Interviewer: The target is a histidine kinase from an unclassified Mesorhizobium, possibly just one domain: MFNLWERTAADALMLADTIRDLASMPIESEDDAESIGRALQNAAAAVSAKGATLIRLIDHPAMKRSVVPFGRRGVGEIS

The starting nanobody, numbered sequentially like the target, is: DVQLQASGGGSVQAGGSLRLSCVASQNLSFNALMGWYRQVPGSQRERVALIIGSKTNYAGSVEGRFTISRDNAKNSIYLQMNNLKPEDSAVYYCRAFDGAVYWGQGTQVTVSS

Computed backbone of the complex, before any changes:
Amino acid sequence: MFNLWERTAADALMLADTIRDLASMPIESEDDAESIGRALQNAAAAVSAKGATLIRLIDHPAMKRSVVPFGRRGVGEIS
Amino acid sequence: DVQLQASGGGSVQAGGSLRLSCVASQNLSFNALMGWYRQVPGSQRERVALIIGSKTNYAGSVEGRFTISRDNAKNSIYLQMNNLKPEDSAVYYCRAFDGAVYWGQGTQVTVSS
């Protein structure tokens, strides 16, 4: 089972690949700069949100493995 | 949530052509980064072609032979593959980023010598 910390990290890794792909695009016009720049802003915002999620989970480990809100698994502090 | 459906794979002899299609279940923004990736069993997935707005980028091994295009009215991207070689044989995946990353299911391309 993929817990919330592992999922958040995996999402961040996919966003890093996206940023690398965007950075590989040559910018040769104002239209290029606008499209690529806005996509980079969206990717940065998405990365920031994943970072905030990881930090929030430190304070509330009950969300580890996402079993507390959806299940009654009796293994206690599952991470 | 956006779903991507890839199609158009098949078997073809070397020198032949195929056209892959990828349809998104929802409109993607003009600034969405979209692309095609491919994977041969036992290898890592490799980038083939990217498109954002009107800008494209290609892997060196396919430049001049493959063309990526986007049809916003149909929420689709395409990969026209010409002069296919046996080394182009792989499972091809489409991918989109528009606030989140989405992957399509693969479509097999097999090029016989």
């Amino acid at each position: 089972m993929f817990n919330l910390w592992e999922r958040t990290a995996a999402d961040a890794l996919m966003l890093a690949d996206t940023i690398r792909d965007l950075a590989s695009m040559p910018i040769e016009s104002e239209d290029d700069a606008e499209s690529i720049g806005r996509a980079l802003q969206n990717a940065a915002a998405a990365v920031s949100a994943k970072g905030a999620t990881l930090i929030r989970l430190i304070d509330h480990p009950a969300m580890k493995r996402s079993v507390v809100p959806f299940g009654r698994r009796g293994v206690g502090e599952i991470s | 949530d956006v779903q991507l459906q890839a199609s158009g794979g098949g078997s073809v002899q070397a020198g032949g052509s195929l056209r892959l299609s990828c349809v998104a279940s929802q409109n993607l923004s003009f600034n969405a980064l979209m692309g095609w990736y491919r994977q041969v069993p036992g290898s890592q997935r490799e980038r083939v072609a990217l498109i954002i707005g009107s800008k494209t980028n290609y892997a060196g091994s396919v430049e001049g032979r493959f063309t990526i295009s986007r049809d916003n009215a149909k929420n689709s991207i395409y990969l026209q593959m010409n002069n296919l070689k046996p080394e182009d044989s792989a499972v091809y995946y489409c991918r989109a980023f528009d606030g989140a990353v989405y992957w399509g299911q693969g479509t097999q391309v097999t090029v016989s010598s």

Designer: Every structure and outcome here is a computed prediction, with no experiment to confirm it.

Interviewer: The first design puts glycine in place of the binder's Leu33, tryptophan in place of Ile52 and isoleucine in place of Thr56. Which is predicted to bind more tightly, this or the starting baseline?

Designer: The baseline, by a wide predicted margin. Leu33 in CDR1 rests against target Leu22, while in CDR2 Ile52 meets target Met25, Ser35 and Ile36, and Thr56 grazes Met25. The variant has no reliable placement. A cavity at 33 or crowding at 52 could be responsible.

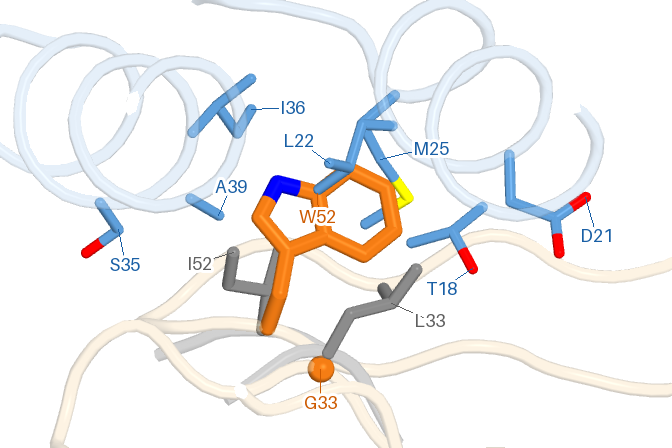
Trp52 and Gly33 laid onto the earlier pose near target Leu22, Met25 and Ile36, with old side chains gray, new ones orange and target residues blue. These views use one predicted model apiece and draw its polar contacts as dashes; some don't hold up in repeat predictions, and the text doesn't count them.

Interviewer: Does tryptophan in place of Phe97, in CDR3, favor or disfavor binding?

Designer: It strongly disfavors predicted binding. Phe97 nestles among the target's helical residues Leu15, Thr18, Asn42 and Ala43. With tryptophan, no convincing complex emerges, suggesting that the site cannot accommodate the larger double ring.

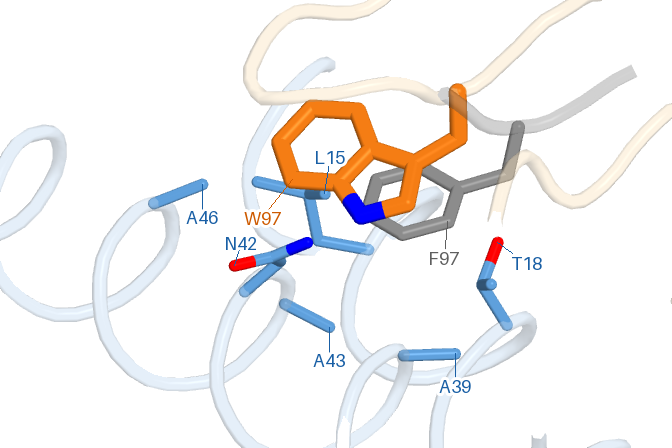
Tryptophan in place of Phe97, beside target Leu15, Thr18, Asn42 and Ala43.

Interviewer: Does tyrosine in place of Arg95, also in CDR3, make the binder stickier?

Designer: No, it is predicted to be less sticky. Arginine hydrogen bonds to target Thr18 and the Met14 backbone, and forms a salt bridge with Asp21. Of these, tyrosine keeps only the Thr18 bond. A neutral ring may suit this acidic neighborhood less than a flexible, positive chain.

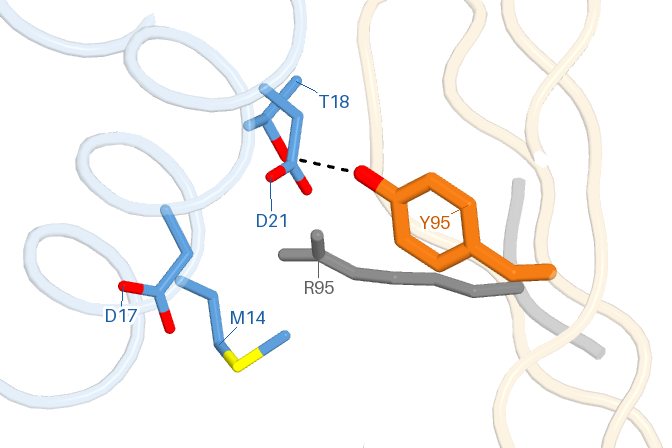
Tyrosine in place of Arg95, near target Met14, Thr18 and Asp21.

Interviewer: Take phenylalanine in place of Leu50, aspartate in place of Asn57 and serine in place of Arg95. Which is expected to hold tighter, variant or baseline?

Designer: The baseline is expected to, by far. In CDR2, Leu50 lies against target Asp21 and Met25, and Asn57 against Met25. The variant finds no dependable pose. It adds bulk and negative charge while removing a positive charge, and those effects cannot be separated.

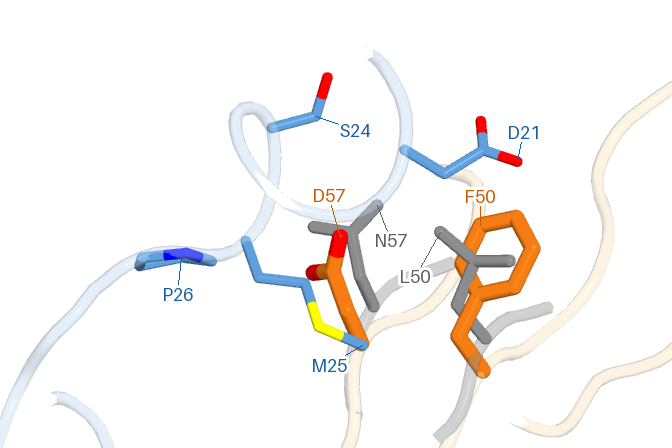
Phe50 and Asp57 replacing leucine and asparagine, near target Asp21, Ser24 and Met25.

Interviewer: How does tyrosine in place of Phe30, in CDR1, affect binding?

Designer: It favors binding in the prediction and becomes the baseline. Phenylalanine only brushes target Ser35, whereas tyrosine leans on target Asp31 and hydrogen bonds to it. The added hydroxyl probably gives the ring a polar anchor. The binder's Asn31 also gains contact with Ser35.

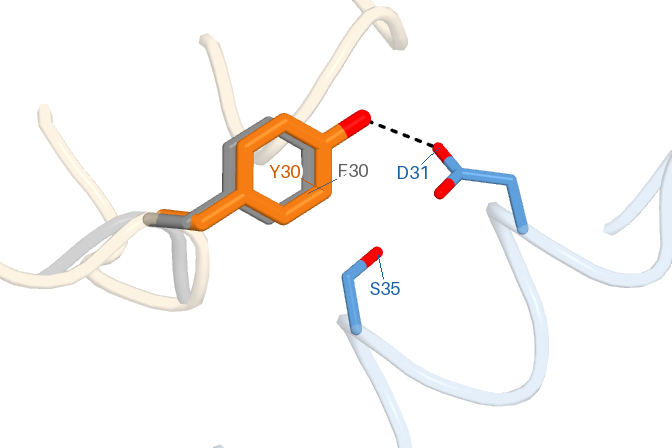
Tyrosine in place of Phe30, beside target Asp31 and Ser35.

Interviewer: Is it stickier with lysine in place of Arg95, alanine in place of Gly99 and proline in place of Val101?

Designer: No, the model makes it less sticky. Lysine retains only arginine's bond to target Thr18. Position 99 still skims target Ala46, and proline keeps valine's contact with Met14 while adding Leu15. This design alone cannot tell us which CDR3 change costs.

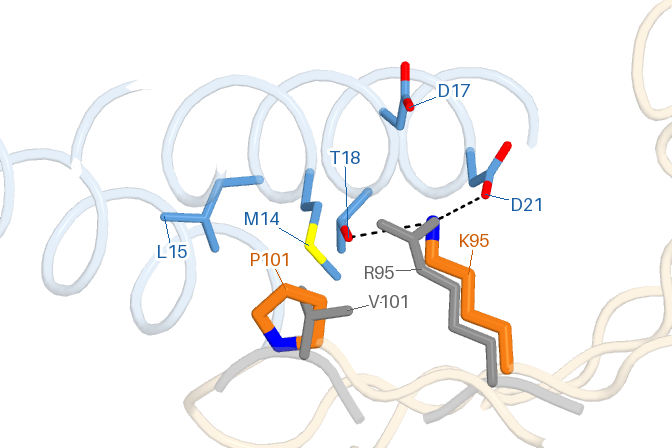
Lys95 and Pro101 replacing arginine and valine, near target Met14, Leu15 and Thr18.

Interviewer: Compare the baseline with arginine in place of Tyr30, serine in place of Ile52 and leucine in place of Ser54.

Designer: The baseline's predicted grip is much tighter, and the variant cannot be placed with confidence. It gives up tyrosine's bond to target Asp31 and isoleucine's nonpolar contact with Ile36. It also puts a greasy side chain where Ser54 grazes target Asp31 and Asp32. Any of these could hurt.

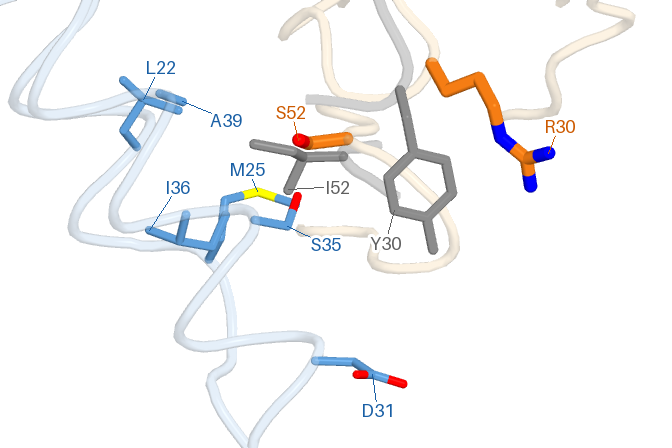
Ser52 and Arg30 replacing isoleucine and tyrosine, near target Asp31, Ser35 and Ile36.

Interviewer: Does glycine in place of Asn57 help or hinder?

Designer: Neither, computationally, so asparagine stays. Contact with target Met25 fades, but the binder's Ser54 gains a hydrogen bond to Asp31, and its Lys55 gains one to the Pro26 backbone. These may offset the loss.

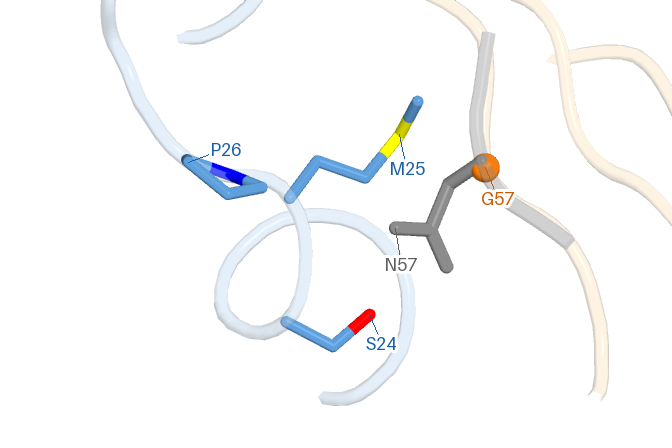
Glycine in place of Asn57, beside target Ser24, Met25 and Pro26.

Interviewer: Would glutamine in place of Arg95 make it stickier?

Designer: No, less sticky, according to the prediction. Glutamine hardly reaches target Thr18 and reproduces none of arginine's bonds to Met14, Thr18 or Asp21. Like tyrosine it is neutral, which hints that positive charge matters here.

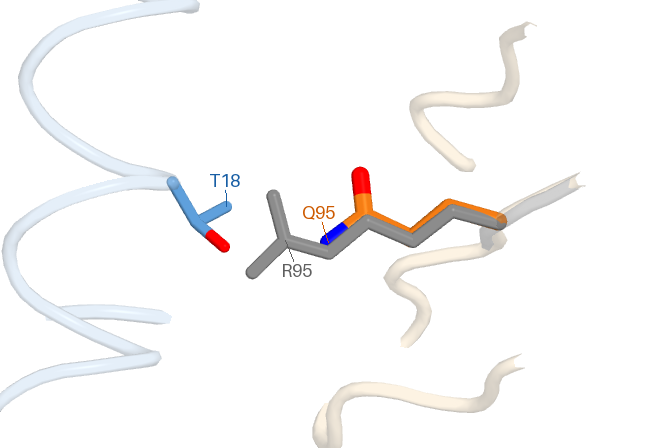
Glutamine in place of Arg95 near target Thr18, with the old binder laid onto the new pose.

Interviewer: Which has the better predicted binding, the baseline or leucine in place of the binder's Asn31?

Designer: The baseline, and the computed gap is large. Both side chains sit against target Ser35 and Arg38, so the contacts do not explain it. Perhaps this polar patch tolerates a hydrophobic neighbor poorly.

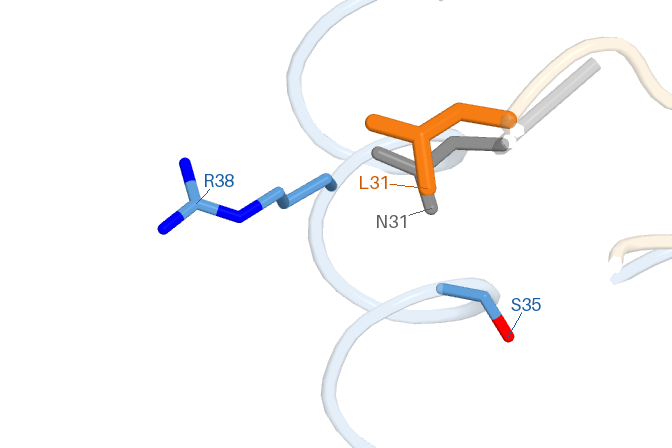
Leucine in place of Asn31, against target Ser35 and Arg38.

Interviewer: What does arginine in place of Leu33 do for binding?

Designer: It heavily disfavors modelled binding. The leucine pairing with target Leu22 is gone, and no trustworthy pose remains. A long, charged side chain probably fits badly in that hydrophobic spot, despite the acidic residues nearby.

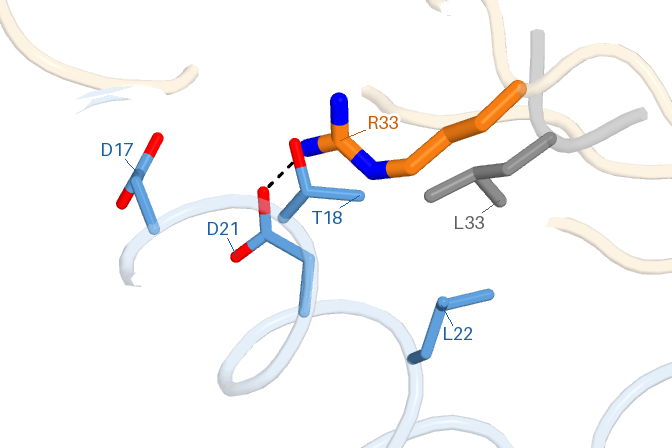
Arginine in place of Leu33, near target Thr18, Asp21 and Leu22.

Interviewer: Do threonine in place of Asn31, proline in place of Leu33 and glycine in place of Lys55 add stickiness?

Designer: No, predicted stickiness falls sharply, with no settled pose. Lys55 in CDR2 lies along target Met25, Pro26 and Asp32 and pairs with Glu28; glycine has no side chain to do that. The CDR1 changes may also disturb contacts with target Leu22, Ser35 and Arg38.

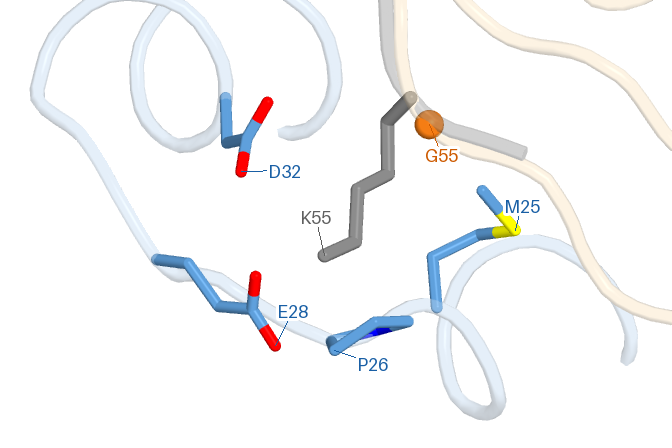
Glycine in place of Lys55, near target Met25, Pro26, Glu28 and Asp32.

Interviewer: Weigh threonine in place of Tyr30, arginine in place of Leu50 and serine in place of Arg95 against the baseline.

Designer: The baseline is predicted to bind far more tightly. Arg50 takes up bonds to target Thr18 and Asp21 that Arg95 made, while Ser95 merely touches Met14. But the binder shifts: Thr30 loses target Asp31, Leu33 leaves Leu22, and framework Tyr37 trades Asp21 for Asp17. Relocating the charge apparently does not make up for all that.

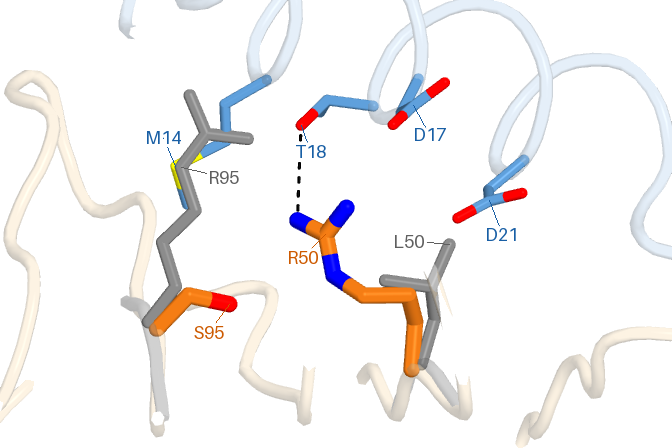
Arg50 and Ser95 near target Met14, Thr18 and Asp21, with the old binder laid onto the new pose.

Interviewer: Is lysine in place of Arg95, by itself, favorable or unfavorable?

Designer: Favorable in the model, so it joins Tyr30 in the baseline. Lysine keeps the hydrogen bond to target Thr18 but loses the Met14 bond and Asp21 salt bridge, so contacts do not account for the gain. It may preserve useful charge with an easier fit. The earlier setback with lysine now points to Ala99, Pro101 or their combination with it.

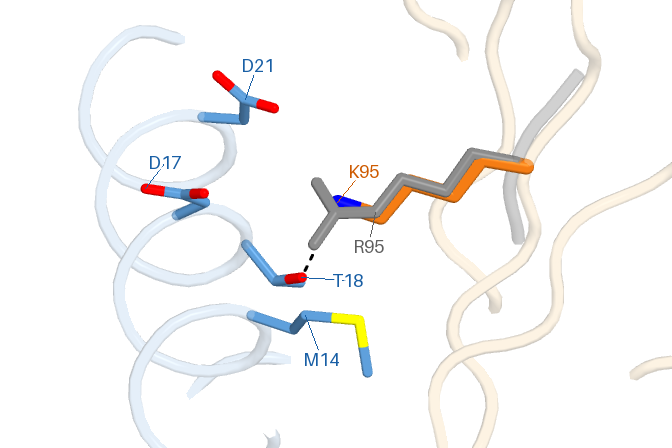
Lysine in place of Arg95, near target Met14, Thr18 and Asp21.

Interviewer: Does asparagine in place of Leu50 make it stickier?

Designer: No, it is expected to be about equally sticky, and leucine stays. Contact with target Asp21 and Met25 becomes faint, and framework Arg47 loses its bond to target Ser24. Leucine's close packing therefore seems dispensable.

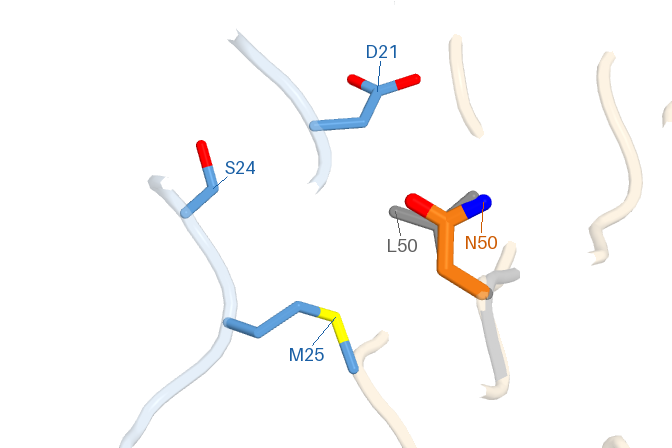
Asparagine in place of Leu50, beside target Asp21, Ser24 and Met25.

Interviewer: With leucine in place of Ile52, valine in place of Phe97 and proline in place of Val101, which version is modelled to bind more tightly?

Designer: The prediction strongly prefers the baseline. Leu52 swaps target Met25 for Ala39, and Pro101 adds Asp11 and Leu15. Val97, however, keeps only Thr18, abandoning Leu15, Asn42 and Ala43. An underfilled site is a plausible cause, though the binder's Asn31 also lets go of Ser35 and Arg38.

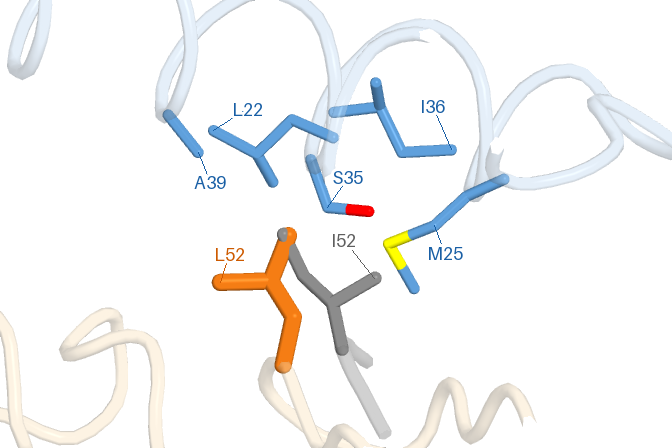
Leucine in place of Ile52, near target Met25, Ser35, Ile36 and Ala39.

Interviewer: Comment on aspartate in place of Leu33, glycine in place of Leu50 and leucine in place of Ile52.

Designer: Together they greatly disfavor predicted binding. Asp33 still meets target Leu22, but sets a charge against a nonpolar side chain. Gly50 loses Asp21 and Met25, while Leu52 adds Ala39. The binder's Asn31 again loses its partners, and no single change can be blamed.

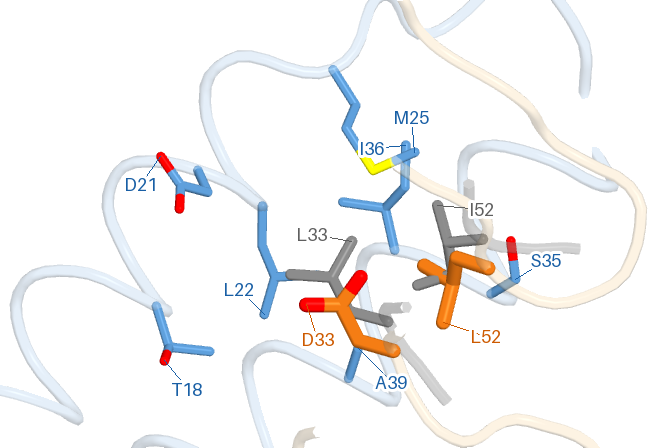
Leu52 and Asp33 replacing isoleucine and leucine, near target Leu22, Met25, Ile36 and Ala39.

Interviewer: Is the binder stickier with serine in place of Asn31, valine in place of Ile52 and arginine in place of Lys55?

Designer: Yes, it is modelled as stickier, and all three enter the baseline. Ser31 keeps target Ser35 but releases Arg38, and Val52 preserves isoleucine's partners. Arg55 retains the salt bridges to target Glu28 and Asp32 and extends its packing to Glu28 and Ile36. The binder's Asn57 gains Ser24 and Pro26. Arginine's broader reach may help, but the credit belongs to the set.

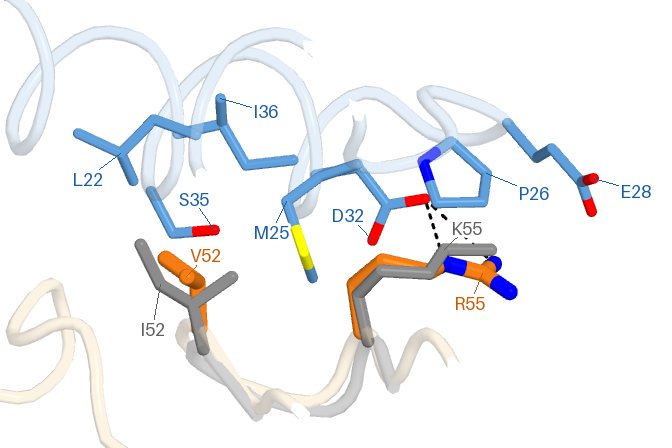
Arg55 and Val52 replacing lysine and isoleucine, near target Met25, Glu28, Asp32 and Ile36.

Interviewer: Which is expected to bind more tightly, that baseline or one with arginine in place of Leu50, proline in place of Val52 and leucine in place of Ser54?

Designer: The baseline, by a long way in the prediction; the variant has no credible pose. Leucine cannot make Ser54's hydrogen bond to target Asp31. Proline may distort CDR2 where valine meets Met25, Ser35 and Ile36, and arginine may crowd leucine's spot beside Asp21.

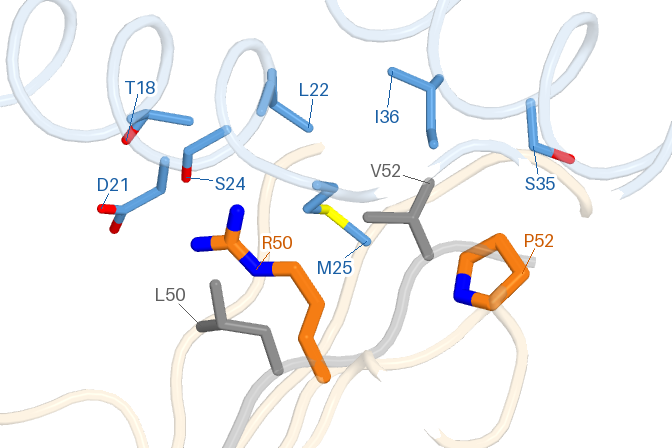
Arg50 and Pro52 replacing leucine and valine, near target Asp21, Met25, Ser35 and Ile36.

Interviewer: Which design is best overall?

Designer: The one carrying Tyr30, Ser31, Val52, Arg55 and Lys95. It has a confident modelled interface and far better predicted binding than the start: DVQLQASGGGSVQAGGSLRLSCVASQNLSYSALMGWYRQVPGSQRERVALIVGSRTNYAGSVEGRFTISRDNAKNSIYLQMNNLKPEDSAVYYCKAFDGAVYWGQGTQVTVSS

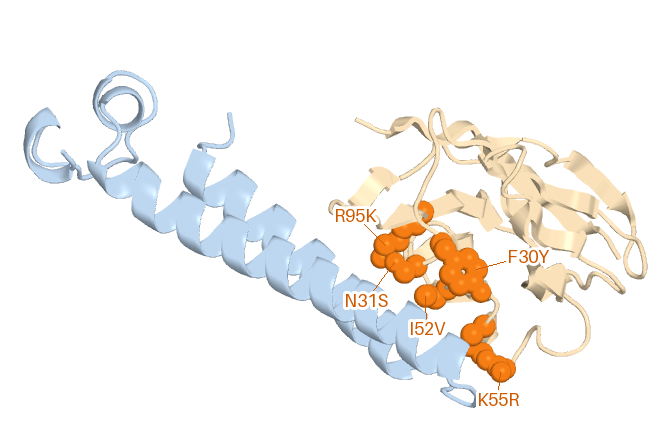
The whole final complex, with the target pale blue, the binder pale orange and side chains that differ from the start as orange spheres.

Interviewer: What does this target want from a binder?

Designer: The predictions favor well-fitted hydrophobic side chains: Leu33 against target Leu22, valine or isoleucine at 52 against Met25 and Ile36, and Phe97 between Leu15 and Ala43. Around them they favor polar partners: Tyr30 and Ser54 for target Asp31, Arg55 for Glu28 and Asp32, Lys95 for Thr18, and framework Tyr37 for Asp21. Position 31 seems best small and polar, while 50 tolerates asparagine and 57 glycine.

They discourage charge at 33, leucine at 31, tryptophan at 97 and neutral replacements at 95. Bulky residues at 50 and leucine at 54 are also suspect, although they appear only alongside other changes.